# Nanobody variants against a hydrogenase maturation protease

The surface covered by this nanobody combines a helix face, a beta strand and several neighbouring loops, with hydrophobic and charged side chains lying close together. It belongs to a hydrogenase maturation protease from Pseudomonadota.

Target sequence: MLKLLIFGYGNPGRGDDALGPLLIERLAQLELAGVTCLVDMQLLIEHASDLTGFDQIIFVDADISCGEPFEFSAVHAEKDSSYTSHTLTPAALLFVYLQIYQHAAPPAFLLRIRGYHFELGDTLSARAGVNLEAAIKQIQQWHLQHV

Starting nanobody: EVQLVESGGGVVQPGGSLRLSCAASGFTISRYQMYWYRQAAGIERELIASIDRDGYIEYVKSVKGRFTISRDNSENTMYLQMNSLRAEDTGLYYCAKVSFSRIDGGGPGPAFKTYWGQGTLVTVSS

Predicted structure:
């Protein structure tokens, strides 16, 4: 069975930045075989150890600038001079993994869900909710093809 | 066990000040995203301020410039200094902690959970 990690991140208190965490809430309810879900506010260096033991990884994030409803693409380890525990990107986390374990992380992908409103205290916008549903279907189709 | 206890609420005149405290136990406050919420009668709770693990602070427009969030890691306590209070600031004030979980094997369960205190009442009236 394919072991898949889905790691959604974002601040649930900032409107559409909740898309990552909300995707995880929805996927957990589906009880997909071989899927492990993880959620946090942001990616941190210590999350490198959470990537071990999986065949593939999907990172899930909200994005104000990507195409609608979402964009799904491969992501590779990349040194990022700006990375800290506060602003780590998926590519930077994969680079940290490589530095710690001296071998590449599992194949990884980034699902960027289009969002619109990111002010503190905003609620999820209706349009972002539609994009969330599309993203859930994308994950279910991808999982079905790799079971 | 995670507990959050708010204190410092009371009755104050418009233009006055109050300092709220949120004493945390069962976890280290500086390792989590922490929030202040408030709830006026007949309205849903609204988020008003946040502080993250790195100390980054954010406020909603209605309180920005008047309220200040801070924390004292040695006392495991978060604070909300409220200045220039207005009648519309009247309500029950809560602190909140968000905890995240790992869900293995596709089993049911929440990906994250918000813990609330009991609240402390702030009344701004003449």
């Amino acid at each position: 069975m394919l072991k898949l990690l889905i790691f959604g991140y974002g601040n649930p208190g900032r409107g559409d930045d909740a898309l990552g965490p909300l995707l995880i809430e929805r996927l957990a309810q589906l009880e997909l075989a071989g899927v492990t879900c993880l959620v946090d506010m942001q990616l941190l260096i210590e999350h490198a150890s959470d990537l071990t033991g999986f065949d593939q990884i999907i990172f899930v994030d909200a994005d104000i600038s990507c195409g609608e409803p979402f964009e799904f693409s491969a992501v590779h380890a990349e040194k990022d001079s700006s990375y800290t525990s506060h602003t780590l990107t998926p590519a930077a986390l994969l680079f940290v993994y490589l530095q710690i374990y001296q071998h590449a992380a599992p194949p990884a992908f980034l699902l960027r869900i289009r969002g619109y409103h990111f002010e503190l205290g905003d609620t999820l916008s209706a349009r972002a909710g539609v994009n969330l549903e599309a993203a859930i279907k994308q994950i279910q189709q991808w999982h079905l093809q790799h079971v | 066990e995670v507990q959050l206890v708010e204190s410092g609420g009371g009755v104050v005149q418009p233009g006055g000040s109050l300092r709220l405290s949120c004493a945390a136990s069962g976890f280290t406050i500086s390792r989590y995203q922490m929030y202040w919420y408030r709830q006026a009668a007949g309205i849903e709770r609204e988020l008003i301020a946040s502080i993250d693990r790195d100390g980054y602070i954010e406020y909603v427009k209605s309180v920005k410039g008047r309220f200040t969030i801070s924390r004292d890691n040695s006392e495991n306590t978060m604070y909300l200094q409220m200045n220039s209070l207005r009648a519309e600031d009247t309500g029950l004030y809560y602190c909140a902690k968000v905890s995240f979980s790992r869900i293995d094997g596709g089993g049911p369960g929440p990906a994250f959970k918000t813990y609330w205190g009991q609240g402390t009442l702030v009344t701004v009236s003449s």

All structures and binding effects described here are predicted by computation, and none is measured experimentally. Numbering is sequential along each chain and follows no antibody scheme. Each round applies two mutations to the current lead, the best nanobody so far, and is judged against it. The nanobody's variable loops are called CDR1, CDR2 and CDR3.

## CDR3 along the target strand and helix

Round 1 changes phenylalanine 100 to tyrosine and phenylalanine 112 to arginine, both in CDR3. The variant is predicted to bind far more weakly and is set aside. In the starting design, Phe100 rests on target Val39, Asp40 and Met41, while Phe112 lies against target Pro12, Pro21, Glu25 and Val39. The variant cannot be placed reliably, so its contacts are unknown. Burying a hydroxyl and a charge among largely nonpolar groups is a plausible cost.

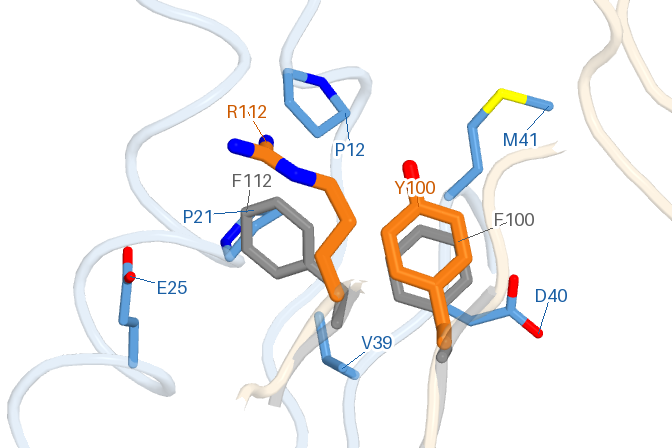
Phenylalanine 100 to tyrosine and phenylalanine 112 to arginine, with old side chains gray, new ones orange, and target residues including Pro12, Pro21, Val39 and Met41 blue. Only one of the repeated predictions is pictured each time, with dashes for its possible hydrogen bonds; the text follows the consensus of the predictions, so the two can differ.

Round 2 takes tyrosine 56 to aspartate in CDR2 and serine 101 to glycine in CDR3. The pair comes out ahead in the prediction and becomes the current lead. Position 56 makes no lasting contact in either form. Ser101 only grazes target Cys37, Leu38 and Val39, whereas Gly101 forms a backbone hydrogen bond with the backbone of Val39. Removing the side chain may let the two main chains approach closely enough to pair.

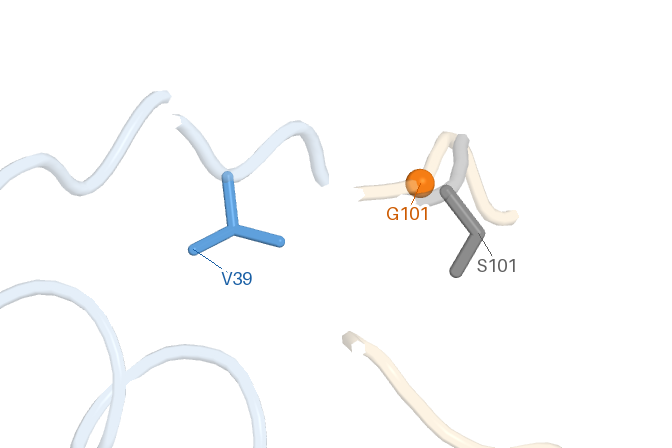
Serine 101 to glycine, beside target Val39.

Round 3 combines phenylalanine 100 to leucine with alanine 111 to valine. This is expected to reduce affinity, and the lead stands. Leu100 retains target Val39, Asp40 and Met41 but loses target Pro12, which the ring reaches in the current lead. Val111 adds target Val39 to its contacts with Ile24 and Glu25. Elsewhere, binder Tyr35 gains contact with target Met41, and binder Arg102 forms a salt bridge with target Asp50. These gains do not compensate, which suggests that the ring matters, although crowding by valine is also possible.

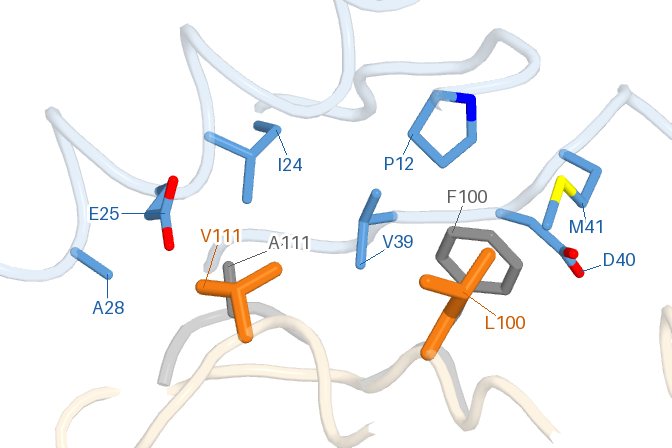
Phenylalanine 100 to leucine and alanine 111 to valine, with target Pro12, Ile24, Glu25, Val39 and Met41.

## CDR2 charges and the patch around target Met41

Round 4 changes arginine 53 to glutamate and phenylalanine 100 to tyrosine. The variant falls far behind in the prediction and is dropped. Binder Arg53 only brushes target Leu44 in the current lead, and the variant yields no dependable binding geometry. Since Arg53 pairs with target Asp40 in the starting design, a glutamate here may be repelled by nearby acidic groups.

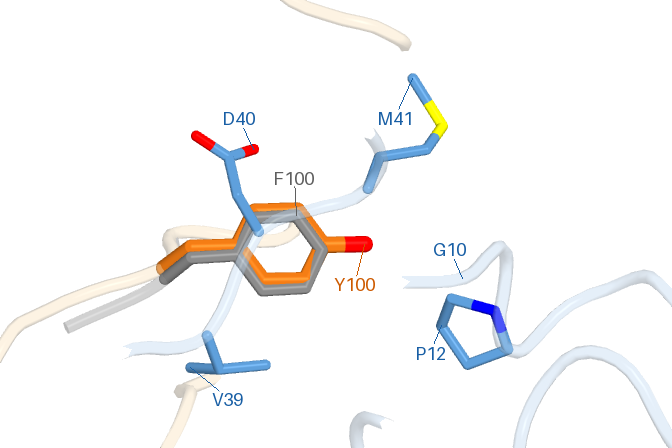
Phenylalanine 100 to tyrosine, with target Gly10, Pro12, Val39, Asp40 and Met41.

Round 5 pairs glutamate 58 to histidine with phenylalanine 100 to tyrosine. Predicted binding is weaker, so neither is kept. His58 touches target Arg14 and Leu120 but lacks the salt bridge that Glu58 makes to Arg14. Tyr100 stays on its patch while losing target Pro12, and binder Ala111 loses target Ile24. Because this complex still forms in the model, tyrosine alone probably does not account for the larger losses in rounds 1 and 4.

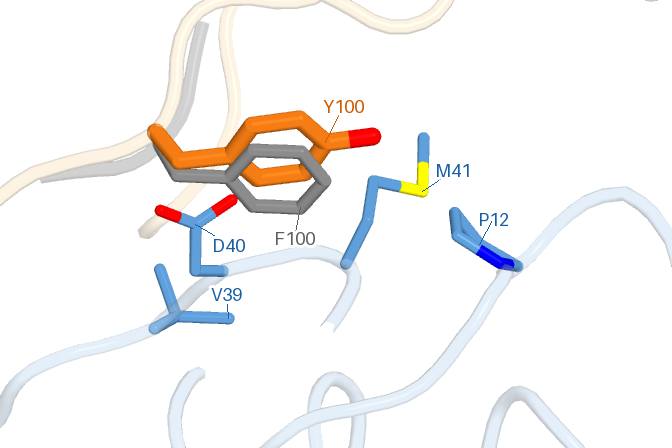
Phenylalanine 100 to tyrosine, near target Pro12, Val39, Asp40 and Met41.

## The CDR3 turn and the CDR2 flank

Round 6 takes tyrosine 59 to lysine and glycine 107 to alanine. The prediction is about level, and the lead is unchanged. Either side chain at 59 only skims target Leu120, and Ala107 gives up glycine's faint contact with target Ala28 and Glu31. Both positions appear peripheral.

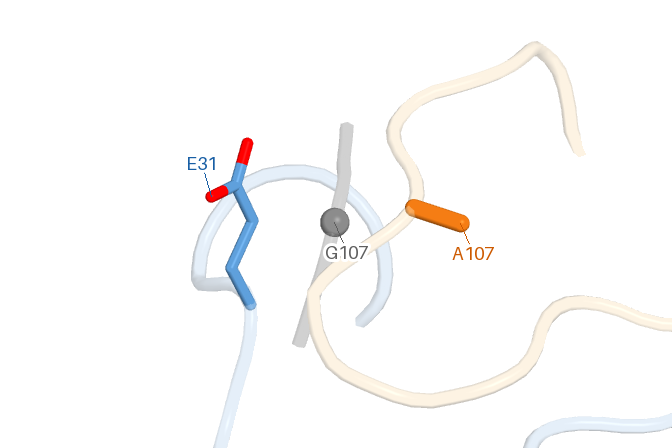
Glycine 107 to alanine, near target Glu31.

Round 7 introduces arginine 53 to lysine and glycine 109 to leucine. Affinity is expected to stay about the same, and the pair is not adopted. Lys53 forms a salt bridge with target Glu46, consistent with either positive side chain suiting this acidic neighbourhood. Gly109 lightly touches target Ala28, while Leu109 finds no steady partner for its added bulk.

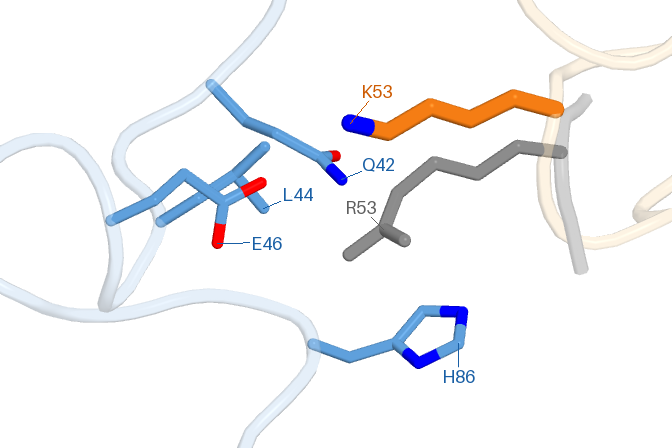
Arginine 53 to lysine, with target Gln42, Leu44, Glu46 and His86.

Round 8 changes isoleucine 103 to methionine and glycine 105 to serine. The variant is predicted to bind about as tightly as the current lead, which remains in place. Met103 preserves both the contact with target Ala28 and the main-chain hydrogen bond to target Cys37. Ser105 keeps the main-chain bond to target Val35 and adds packing against target Ala33, Gly34 and Val35, while binder Tyr35 gains target Gly13. The extra contacts bring no clear benefit, perhaps because this stretch holds mainly through its backbone.

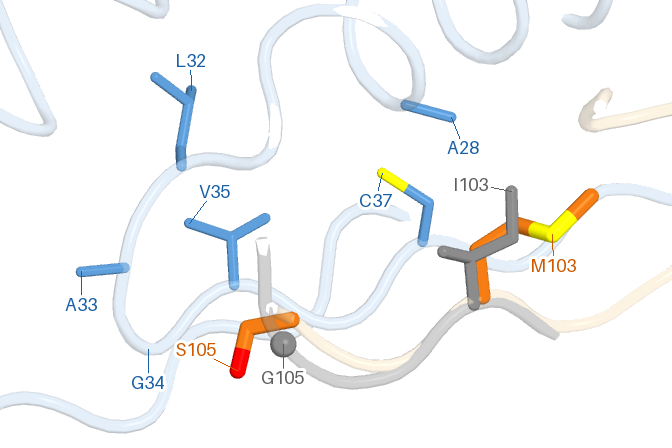
Isoleucine 103 to methionine and glycine 105 to serine, with target Ala28, Ala33, Gly34, Val35 and Cys37.

Round 9 combines arginine 102 to lysine with glycine 107 to alanine. It comes out roughly even in the prediction and is not carried forward. Lys102 keeps the positive charge and the contact with target Thr36, and also reaches target Leu38. Ala107 again has no stable contact.

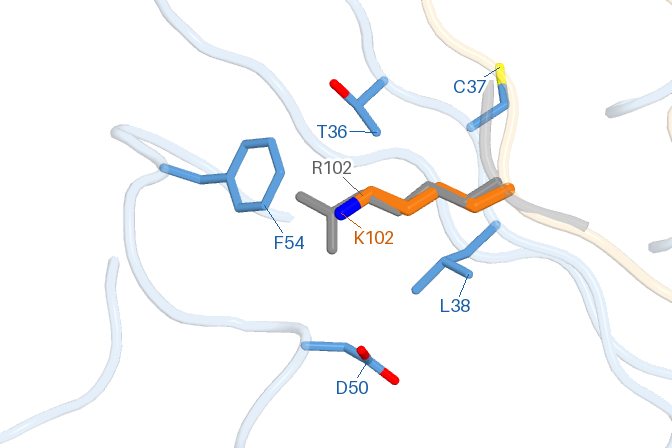
Arginine 102 to lysine, with target Thr36, Leu38, Asp50 and Phe54.

Round 10 takes glutamate 58 to threonine and glycine 101 to isoleucine. These mutations are expected to reduce affinity greatly and are discarded. In the current lead, Glu58 pairs with target Arg14 and leans on target Leu120, while Gly101 bonds to the backbone of target Val39. No trustworthy complex emerges for the variant. Threonine cannot supply the charge, and a branched isoleucine could obstruct backbone pairing, but the two effects cannot be separated.

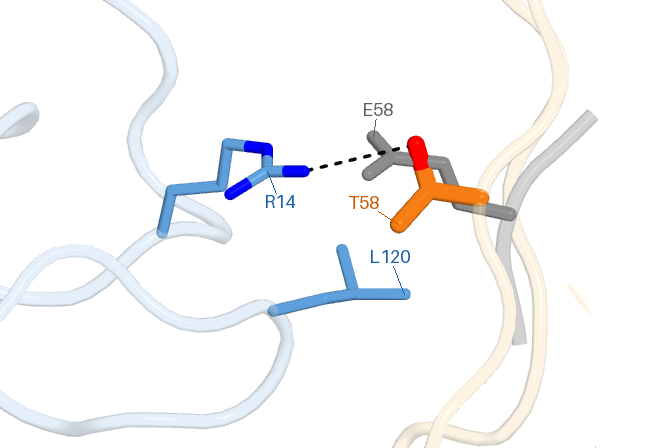
Glutamate 58 to threonine, beside target Arg14 and Leu120.

Round 11 changes tyrosine 59 to glycine and proline 108 to glycine. The variant is predicted to bind more tightly and becomes the current lead. Position 59 remains at the margin of target Leu120. Pro108 sits against target Glu31, whereas Gly108 only grazes it and target Ala28. The contacts do not explain the gain.

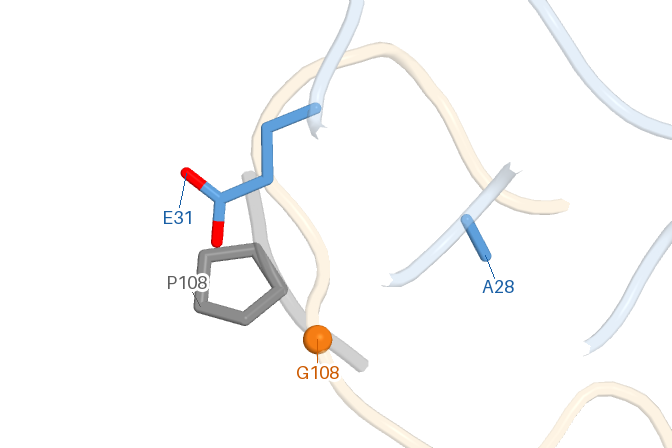
Proline 108 to glycine, near target Ala28 and Glu31.

## CDR1 and the sides of CDR3

Round 12 introduces glutamine 33 to leucine in CDR1 and phenylalanine 112 to leucine in CDR3. The pair is expected to enhance affinity, and both enter the current lead. Leu33 meets target Met41 as glutamine does, and may be a better nonpolar match. Leu112 trades the ring's contacts with target Pro12 and Pro21 for packing and a backbone hydrogen bond with target Glu25.

Other contacts shift too. Binder Tyr35 bonds to the backbone of target Gly13, binder Asp52 meets target Met41, and binder Arg53 pairs with target Asp40. Meanwhile, binder Asp54 loses its hydrogen bond to target His86, and binder Ala111 stops packing against target Ile24 and Glu25. Neither leucine can be credited alone.

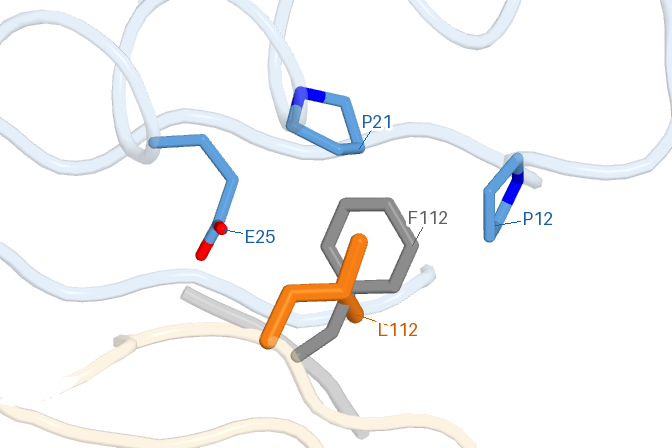
Phenylalanine 112 to leucine, with target Pro12, Pro21 and Glu25.

Round 13 takes tyrosine 35 to leucine and aspartate 104 to leucine. It comes out behind in the prediction, leaving the lead unchanged. Tyr35 hydrogen bonds to target Asn11 and Gly13, whereas Leu35 lacks the hydroxyl and makes no steady contact. Position 104 stays marginal, near target Thr36. Binder Asp54 and Ala111 recover their earlier contacts, but binder Arg102 and Leu112 lose packing against target Thr36 and Glu25, respectively. The missing tyrosine bonds are a likely contributor.

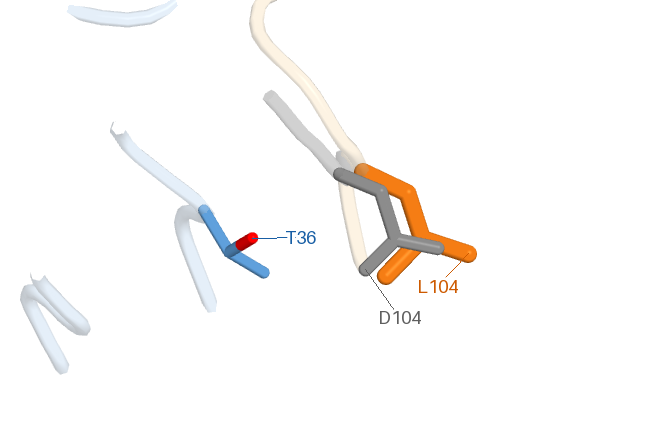
Aspartate 104 to leucine, near target Thr36.

Round 14 pairs arginine 102 to tyrosine with aspartate 104 to isoleucine. The variant is predicted to bind more weakly and is not retained. Tyr102 still covers target Thr36 and Leu38 but cannot replace arginine's salt bridge with target Asp50. Ile104, like aspartate, hardly engages target Val35 and Thr36. Binder Ala111 gains target Ile24 but loses its backbone hydrogen bond to target Glu25. The lost charge pair may be responsible, though an exposed hydrophobic residue at 104 could cost something both here and in round 13.

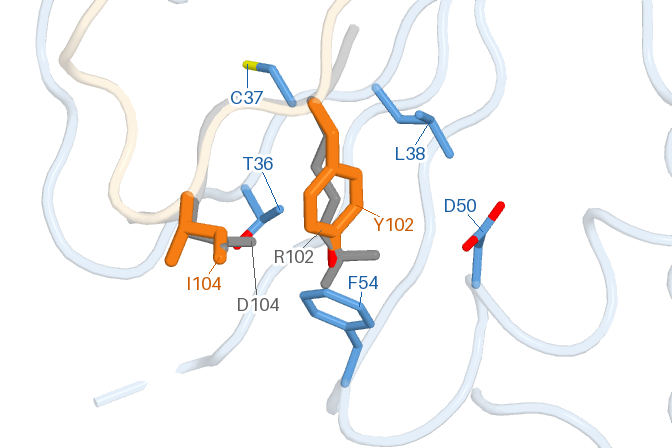
Arginine 102 to tyrosine and aspartate 104 to isoleucine, with target Thr36, Leu38, Asp50 and Phe54.

## Around target Arg14 and Val39

Round 15 changes glutamate 58 to isoleucine and proline 110 to aspartate. This is expected to reduce affinity, so the lead holds. Ile58 keeps target Leu120 but forfeits the salt bridge to target Arg14, and Asp110 loses proline's slight contact with target Glu25. Binder Arg102 also releases target Leu38 and Asp50, and binder Gly105 loses its bond to target Val35. New contacts with target Leu44, His86 and Pro21 do not make up the difference. Histidine, threonine and isoleucine at 58 all occur in variants that trail, which points to a role for the negative charge.

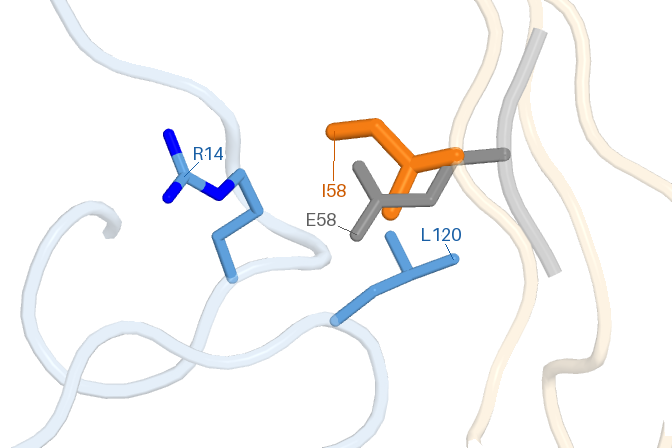
Glutamate 58 to isoleucine, beside target Arg14 and Leu120.

Round 16 takes glycine 101 to threonine and glycine 107 to serine. The pair comes out behind in the prediction and is left aside. Position 107 stays in faint contact with target Glu31. Thr101 loses the backbone bond to target Val39 and merely brushes the strand, as the original serine does. Together with the isoleucine variant, this suggests that there is little room for a side chain at 101.

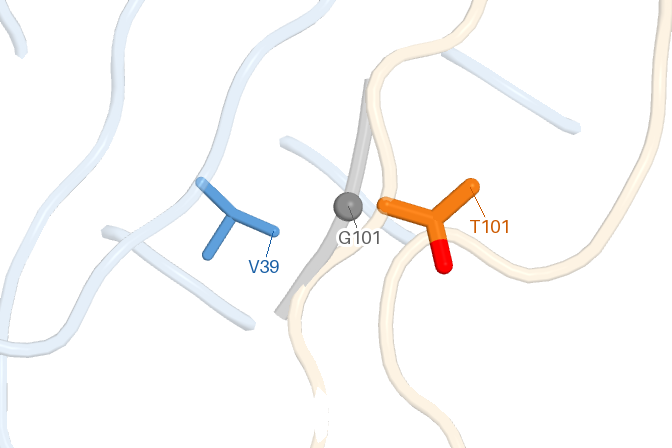
Glycine 101 to threonine, beside target Val39.

## The interface as a whole

The best design overall is the lead from round 12, which is predicted to bind far more tightly than the start. It carries glutamine 33 to leucine, tyrosine 56 to aspartate, tyrosine 59 to glycine, serine 101 to glycine, proline 108 to glycine and phenylalanine 112 to leucine.

Final nanobody: EVQLVESGGGVVQPGGSLRLSCAASGFTISRYLMYWYRQAAGIERELIASIDRDGDIEGVKSVKGRFTISRDNSENTMYLQMNSLRAEDTGLYYCAKVSFGRIDGGGGGPALKTYWGQGTLVTVSS

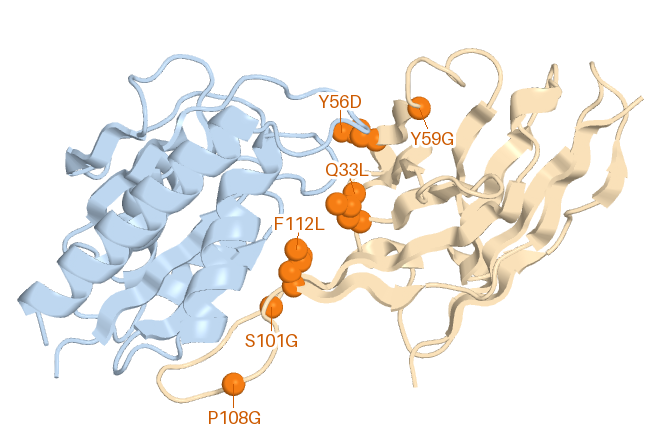
The whole final complex, with the target pale blue, the binder pale orange and side chains that differ from the start as orange spheres.

Because mutations come in pairs, preferences at single positions are inferences. The predictions favor a CDR3 that pairs its backbone with target Val35, Cys37 and Val39 through binder positions 105, 103 and 101, with glycine at 101. Around that pairing they favor nonpolar side chains: phenylalanine at 100 across target Pro12, Val39 and Met41, leucine at 33 on target Met41, and leucine at 112 against the helix.

The favored polar groups are tyrosine at 35 for target Asn11 and Gly13, glutamate at 58 for target Arg14, and arginine or lysine at 53 and 102, near the target's acidic residues. Positions 103, 105, 107 and 109 tolerate the substitutions tried, and glycines at 59 and 108 are favored together for reasons the contacts leave open. The predictions argue against a side chain at 101, leucine or tyrosine at 100, arginine at 112, glutamate at 53, and giving up the hydrogen bonds or charges at 35, 58 and 102.